# Reading a minibinder's interface with ATP synthase subunit delta

The starting design is a 70-residue minibinder that rests its first and third helices against bacterial ATP synthase subunit delta.

Target: MKYVDPVITERYARALFQAAKRLGAVAQIRNDVAILEGLTGLRGKLQVFLDSPAITTEAKQALIDKALKPHVCPLLYRLLVLLLQKGRMEYLQAILHRFKVLADRDEGILDAVVVTARQLGEFEQVRLQTALEAFAKARLRIQYRVDPRVIGGVRFQCGDVLLDDTIRGRLDEIRQRLEAAALR

Starting design: SEERRKEEREIYLLLIKIFGKLYGFSKEQEEYARRRLDEIMEKYPGKNLQETLKTLDNLFDVIGELKKQN

The predicted pose of the binder on its target:
């Protein structure tokens, strides 16, 4: 197996992932990657062709432009061209694998809103996030808001719109942890 | 389209020529590869990424067969 630098791999994969998220193209790229991976013999053969020093850059570019460009999403096409220009085509397999890992992790994140009577400090937010993630059995991206009208507790909304009354029984443990932190 | 298919065929013929030089294919071996390419392209119309990749996979298999002969 050919060694590739994991720092470089991570940089390209994160750049691809962030661009894909911004453009709403994560699903498109996942689909293209799944097709490539589903043809197990081809992935090895295509990688050997694309990273071979015995094959001219012109031939590699022609394959990308004539055979692949019409069928892959624009971001994946741009990645292929960039890797060819930088002489880093041997990184392609590792980059796509890492992209898939990043996309899988992101899908496990739920958006949540937490409303409290007072501004929470950084330590309180970390403790609350840990408790809420345990409660929700999921990773959370929490937006904190302050509403002085929230008396004696916290309002929590996760994923879909959830009212605090709809999950009050599940919130008892979390409220106890938040109130313990607030006494400090 | 018919123009896109012609352009695709030209790149596949270029691959045969490149690997023919690299692996020392005879004139008969190159003709065989070209006939196999035409059969492959008729089987896979190239309407999407998967069909295009199947064409490449099969073409590389043909090239691999011919490499073993040499």
């Amino acid at each position: 197996m050919k060694y590739v630098d994991p720092v470089i791999t991570e940089r390209y994969a994160r750049a691809l992932f962030q661009a894909a998220k911004r453009l709403g193209a994560v699903a498109q790229i996942r689909n293209d990657v799944a097709i490539l991976e589903g043809l197990t013999g081809l992935r090895g053969k295509l990688q050997v062709f694309l990273d071979s020093p015995a094959i001219t850059t012109e031939a590699k570019q022609a394959l990308i432009d004539k055979a692949l460009k019409p069928h892959v999403c624009p971001l994946l096409y741009r990645l292929l061209v960039l890797l060819l220009q930088k002489g880093r085509m041997e990184y392609l397999q590792a980059i796509l694998h890492r992209f898939k890992v990043l996309a899988d992790r992101d899908e496990g994140i739920l958006d949540a809103v937490v409303v409290t009577a007072r501004q929470l400090g950084e330590f309180e937010q970390v403790r609350l996030q840990t408790a809420l993630e345990a409660f929700a059995k999921a990773r959370l991206r929490i937006q904190y808001r302050v509403d002085p009208r929230v008396i004696g507790g916290v309002r929590f909304q996760c994923g879909d719109v959830l009212l605090d009354d709809t999950i009050r029984g599940r919130l008892d443990e979390i409220r106890q942890r938040l109130e313990a932190a607030a006494l400090r | 389209s018919e123009e896109r298919r012609k352009e695709e065929r030209e790149i596949y013929l270029l691959l045969i020529k490149i690997f023919g030089k690299l692996y020392g294919f005879s004139k008969e071996q190159e003709e065989y590869a070209r006939r196999r390419l035409d059969e492959i392209m008729e089987k896979y119309p190239g309407k999407n990424l998967q069909e295009t990749l199947k064409t490449l996979d099969n073409l590389f298999d043909v090239i691999g067969e011919l490499k073993k002969q040499n």

The binder's first helix lies along target Ala54, Ile55, Phe49, Leu63 and Lys66. Its third runs from target His71, past Ile35 and Leu36, to Lys45. All structures and binding effects here are computed, presumably reasonable estimates rather than measurements.

## Trial 1

Binder Thr52, in the third helix, packs against target Ala67 and His71 and hydrogen-bonds to the latter. What follows from changing threonine 52 to methionine?

Result: The variant is a poorer predicted binder, with no reliable placement on the target. Methionine is longer and lacks the hydroxyl, so it probably forfeits the hydrogen bond.

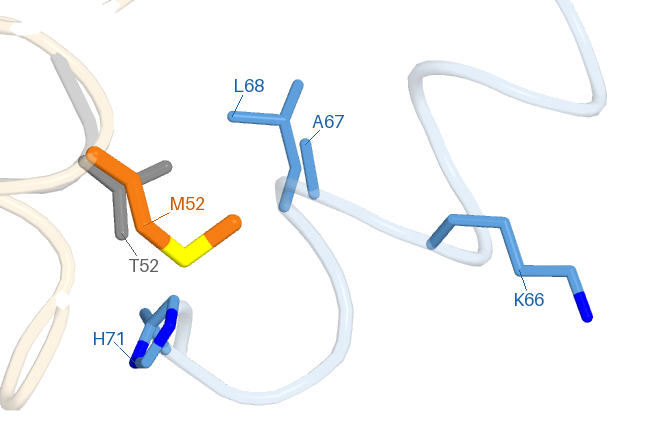
Threonine 52 to methionine, overlaid on the earlier pose near target Ala67 and His71, with the old side chain gray, the new orange and target residues blue. The close-ups each come from a single predicted structure, whose polar contacts are dashed; only those that persist from model to model count as bonds in the text.

## Trial 2

Binder Asp57, also in the third helix, touches target Leu42 and forms a salt bridge with Lys45. How does aspartate 57 to asparagine fare?

Result: The calculation favors it, and the edit is kept. Asn57 still touches Leu42 and now hydrogen-bonds to Lys45. A neutral amide may be easier than a charge to bury beside leucine.

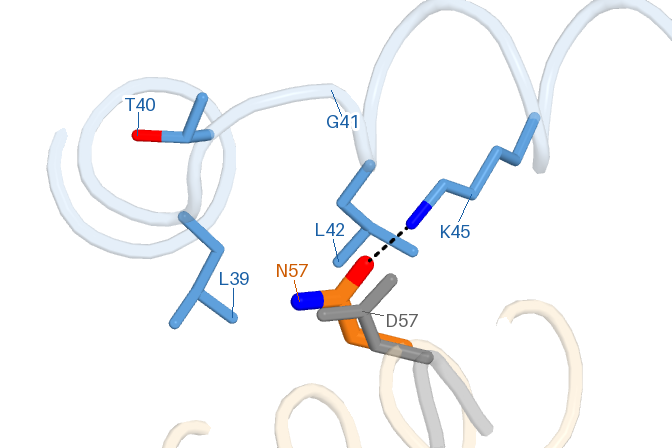
Aspartate 57 to asparagine, near target Leu42 and Lys45.

## Trial 3

Binder Thr52 still hydrogen-bonds to target His71. What about threonine 52 to glutamine?

Result: The predicted effect is strongly negative, and no dependable pose emerges. Glutamine can hydrogen-bond but, like methionine, is long, suggesting that this site needs a short side chain.

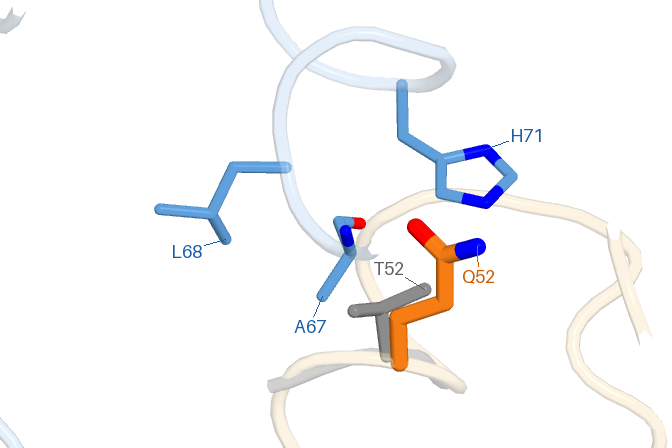
Threonine 52 to glutamine, overlaid on the earlier pose near target Ala67 and His71.

## Trial 4

In the third helix, binder Leu53 contacts target Ile35, Leu36 and Leu42, while binder Leu56 meets Leu63. What happens with leucine 53 to phenylalanine plus leucine 56 to isoleucine?

Result: The calculation heavily disfavors the pair and cannot place it confidently. Either the ring or the shifted branch could disturb packing.

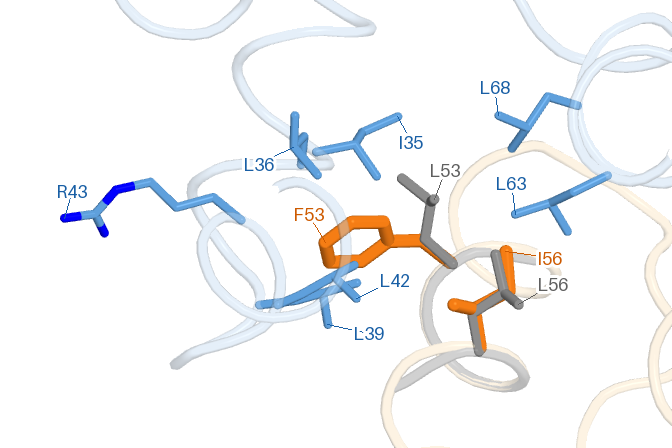
Leucine 53 to phenylalanine and leucine 56 to isoleucine, overlaid on the earlier pose near target Ile35, Leu36 and Leu63.

## Trial 5

Binder Asn57 touches target Leu42 and hydrogen-bonds to Lys45. How does asparagine 57 to arginine compare?

Result: This is a much poorer predicted binder, its position uncertain. A long, positive side chain plausibly crowds the site and repels Lys45.

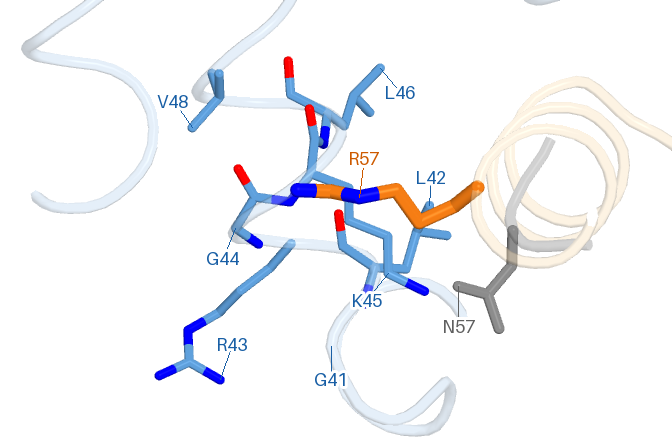
Asparagine 57 to arginine, overlaid on the earlier pose near target Leu42 and Lys45.

## Trial 6

In the first helix, binder Ile11 contacts target Ala62 and Leu63, and binder Leu15 contacts Phe49. What comes of isoleucine 11 to leucine with leucine 15 to isoleucine?

Result: The predicted effect is positive, and both edits carry forward. Leu11 also reaches target Lys66 and Ala67, while Ile15 only grazes Phe49 and Leu63. Elsewhere, binder Leu53 and Asn57 gain contact with target Thr40, and binder Arg4 loses its hydrogen bond to His71. Repacking may explain the gain, but neither edit can be credited alone.

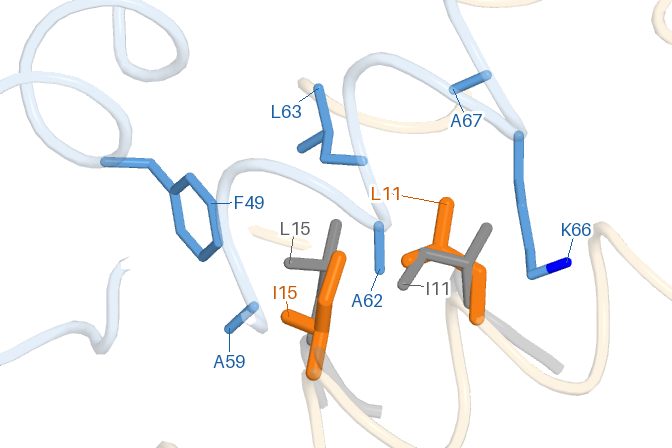
Isoleucine 11 to leucine and leucine 15 to isoleucine, near target Phe49, Ala62, Leu63, Lys66 and Ala67.

## Trial 7

Binder Leu11 now sits among target Ala62, Leu63, Lys66 and Ala67. What does leucine 11 to phenylalanine do?

Result: It is strongly disfavored by the calculation, with no trustworthy pose. The ring is probably too bulky to lie against this target helix.

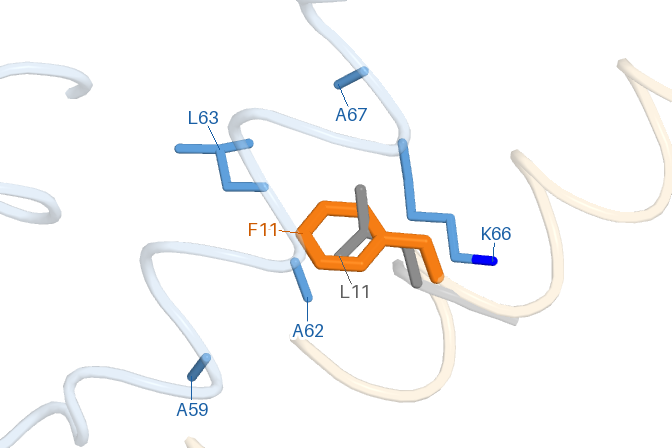
Leucine 11 to phenylalanine, near target Ala62, Leu63, Lys66 and Ala67.

## Trial 8

Binder Phe19, in the first helix, packs against target Phe49 and Ile55, while Asn48, in a binder loop, brushes His71. What about phenylalanine 19 to histidine with asparagine 48 to histidine?

Result: Predicted binding is far poorer, and the placement is unresolved. A smaller, polar ring may suit the hydrophobic patch badly, though the loop edit could also be responsible.

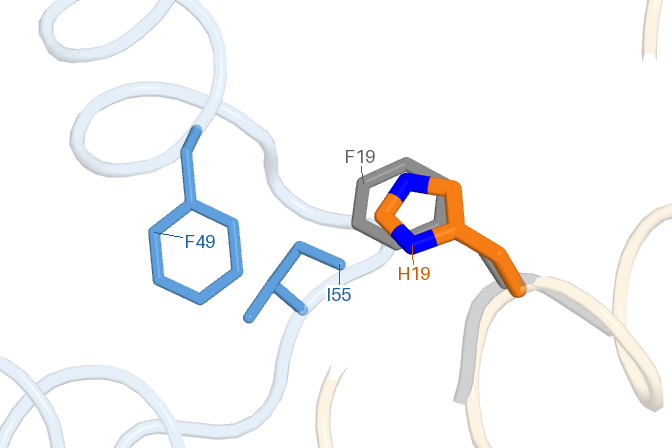
Phenylalanine 19 to histidine, overlaid on the earlier pose near target Phe49 and Ile55.

## Trial 9

Binder Leu53 now contacts target Ile35, Leu36, Thr40 and Gly41. How does leucine 53 to methionine fare?

Result: The predicted effect is negative. Met53 keeps Leu36 and reaches Leu46 but loses Ile35, Thr40 and Gly41. An unbranched chain seems to fill this space less well.

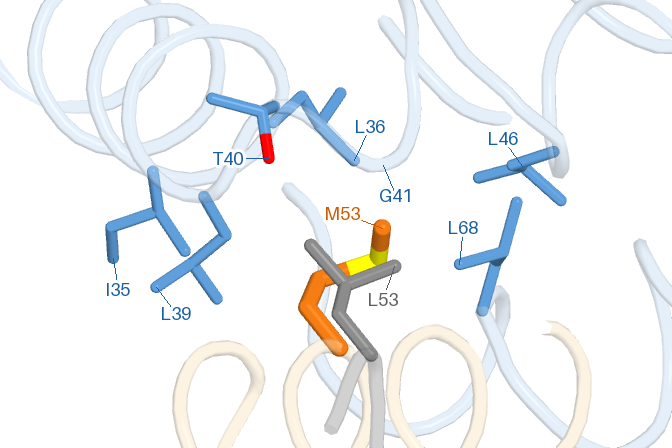
Leucine 53 to methionine, near target Ile35, Leu36, Thr40 and Leu46.

## Trial 10

Binder Phe19 still rests on target Phe49 and Ile55. What follows from phenylalanine 19 to tyrosine?

Result: The variant is a much better predicted binder and becomes the best design so far. Tyr19 keeps the same partners, presumably preserving the aromatic packing. The contacts do not explain why its added hydroxyl helps.

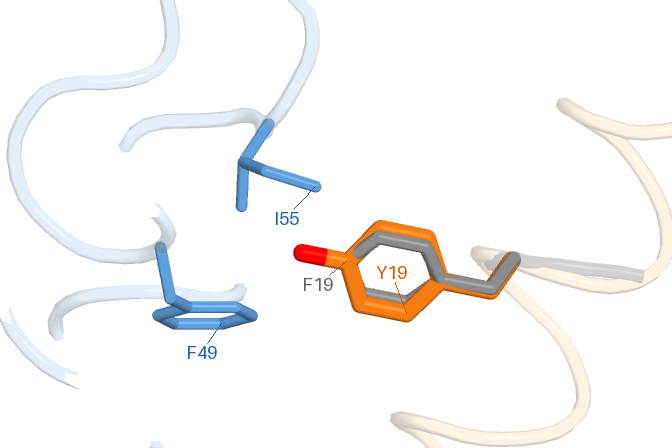
Phenylalanine 19 to tyrosine, near target Phe49 and Ile55.

## Trial 11

In the first helix, binder Arg4 touches target Pro70, and binder Leu11 meets Ala62, Leu63, Lys66 and Ala67. What happens with arginine 4 to tyrosine plus leucine 11 to tyrosine?

Result: The calculation strongly disfavors them and finds no convincing pose. Crowding at position 11 would echo trial 7, although Tyr4 may contribute.

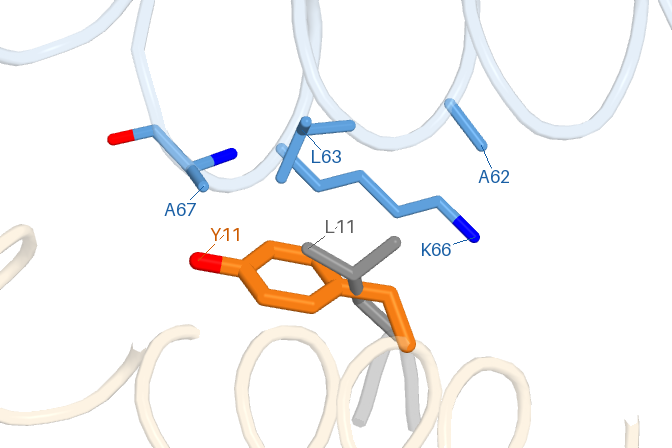
Leucine 11 to tyrosine, near target Ala62, Leu63, Lys66 and Ala67.

## Trial 12

Binder Glu8, in the first helix, skims target Lys66 and His71, while binder Leu53 lies against Ile35, Leu36, Thr40 and Gly41. What comes of glutamate 8 to leucine with leucine 53 to histidine?

Result: The predicted effect is sharply negative, leaving the pose in doubt. A polar ring among hydrophobic residues could be costly, as could losing a negative charge near Lys66.

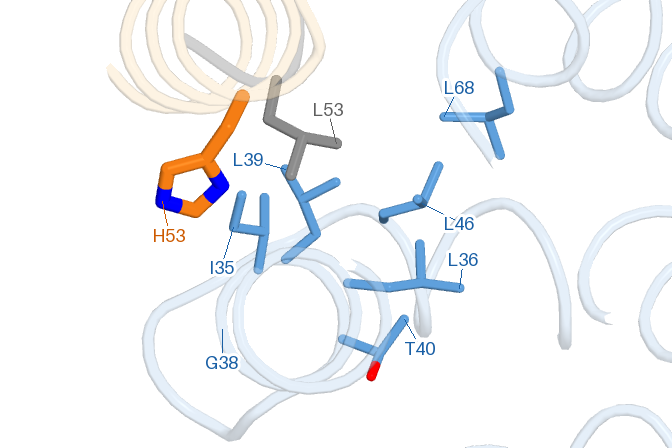
Leucine 53 to histidine, near target Ile35, Leu36 and Thr40.

## Trial 13

Binder Leu11 packs along the target helix bearing Leu63, and binder Asn48 lightly touches His71. What about leucine 11 to phenylalanine with asparagine 48 to aspartate?

Result: The pair makes a far poorer predicted binder, without a reliable pose. Phe11 alone did likewise, so this says little about Asp48 beyond its failure to compensate.

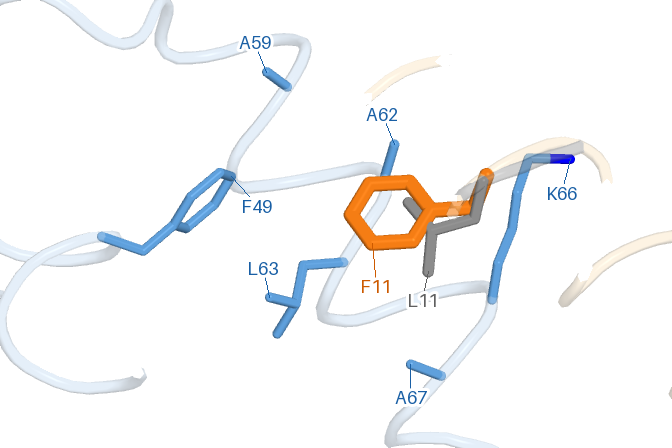
Leucine 11 to phenylalanine, near target Ala62, Leu63 and Ala67.

## Trial 14

Gly46, in a binder loop, just reaches target His71, and binder Leu56 contacts Leu63. How do glycine 46 to tyrosine and leucine 56 to tyrosine fare together?

Result: The calculation heavily disfavors them, and the placement is uncertain. The loop may need glycine's flexibility, or Tyr56 may crowd the interface.

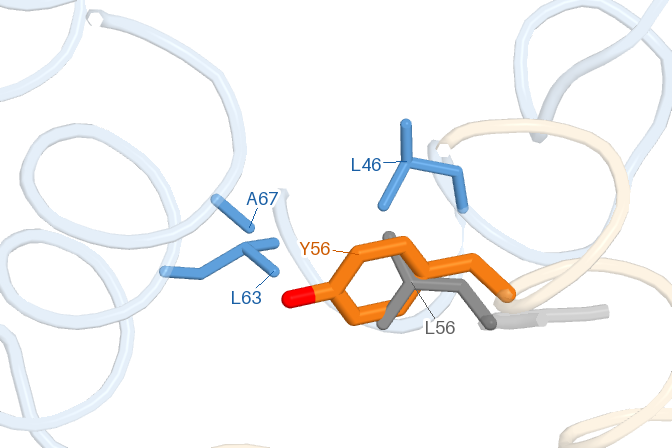
Leucine 56 to tyrosine, near target Leu46, Leu63 and Ala67.

## Trial 15

Binder Leu53 remains against target Ile35, Leu36, Thr40 and Gly41. What does leucine 53 to tyrosine do?

Result: The predicted effect is strongly negative, with no credible pose. Made alone, this edit suggests that a ring fits poorly here, consistent with the paired phenylalanine and histidine edits.

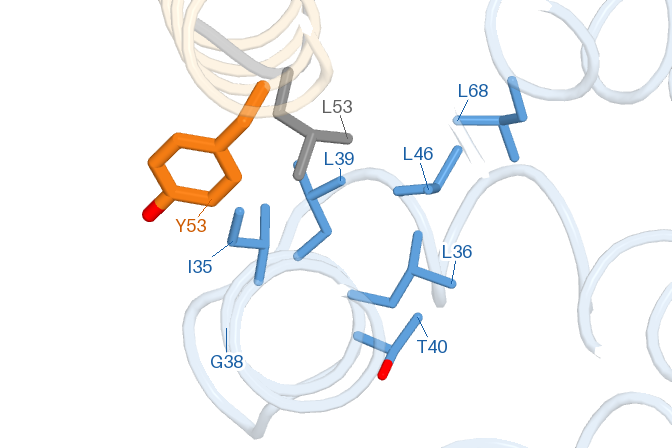
Leucine 53 to tyrosine, near target Ile35, Leu36 and Thr40.

## What the target wants

The best design overall comes from trial 10 and carries Leu11, Ile15, Tyr19 and Asn57. It is a far better predicted binder than the start, with a confidently modelled interface.

Final design: SEERRKEERELYLLIIKIYGKLYGFSKEQEEYARRRLDEIMEKYPGKNLQETLKTLNNLFDVIGELKKQN

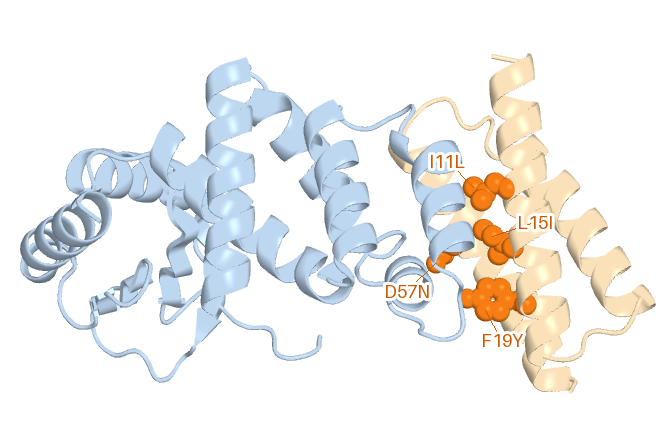
The final complex, with the target pale blue, the binder pale orange and side chains that differ from the start as orange spheres.

On the binder's first helix, the predictions favor Leu11 and Ile15 together, facing target Leu63 and Phe49 respectively, and tyrosine at 19 against Phe49 and Ile55.

On the third helix, they favor short, hydrogen-bonding Thr52 beside target His71, branched Leu53 against Ile35 and Leu36, and neutral Asn57, which ends up against Thr40. Binder Leu49, Leu56 and Phe60 add hydrophobic packing, and Asp61 forms a salt bridge with target Lys45, though none of these is tested alone.

The predictions argue against rings at binder positions 11 and 53, methionine at 53, long side chains at 52 and arginine at 57.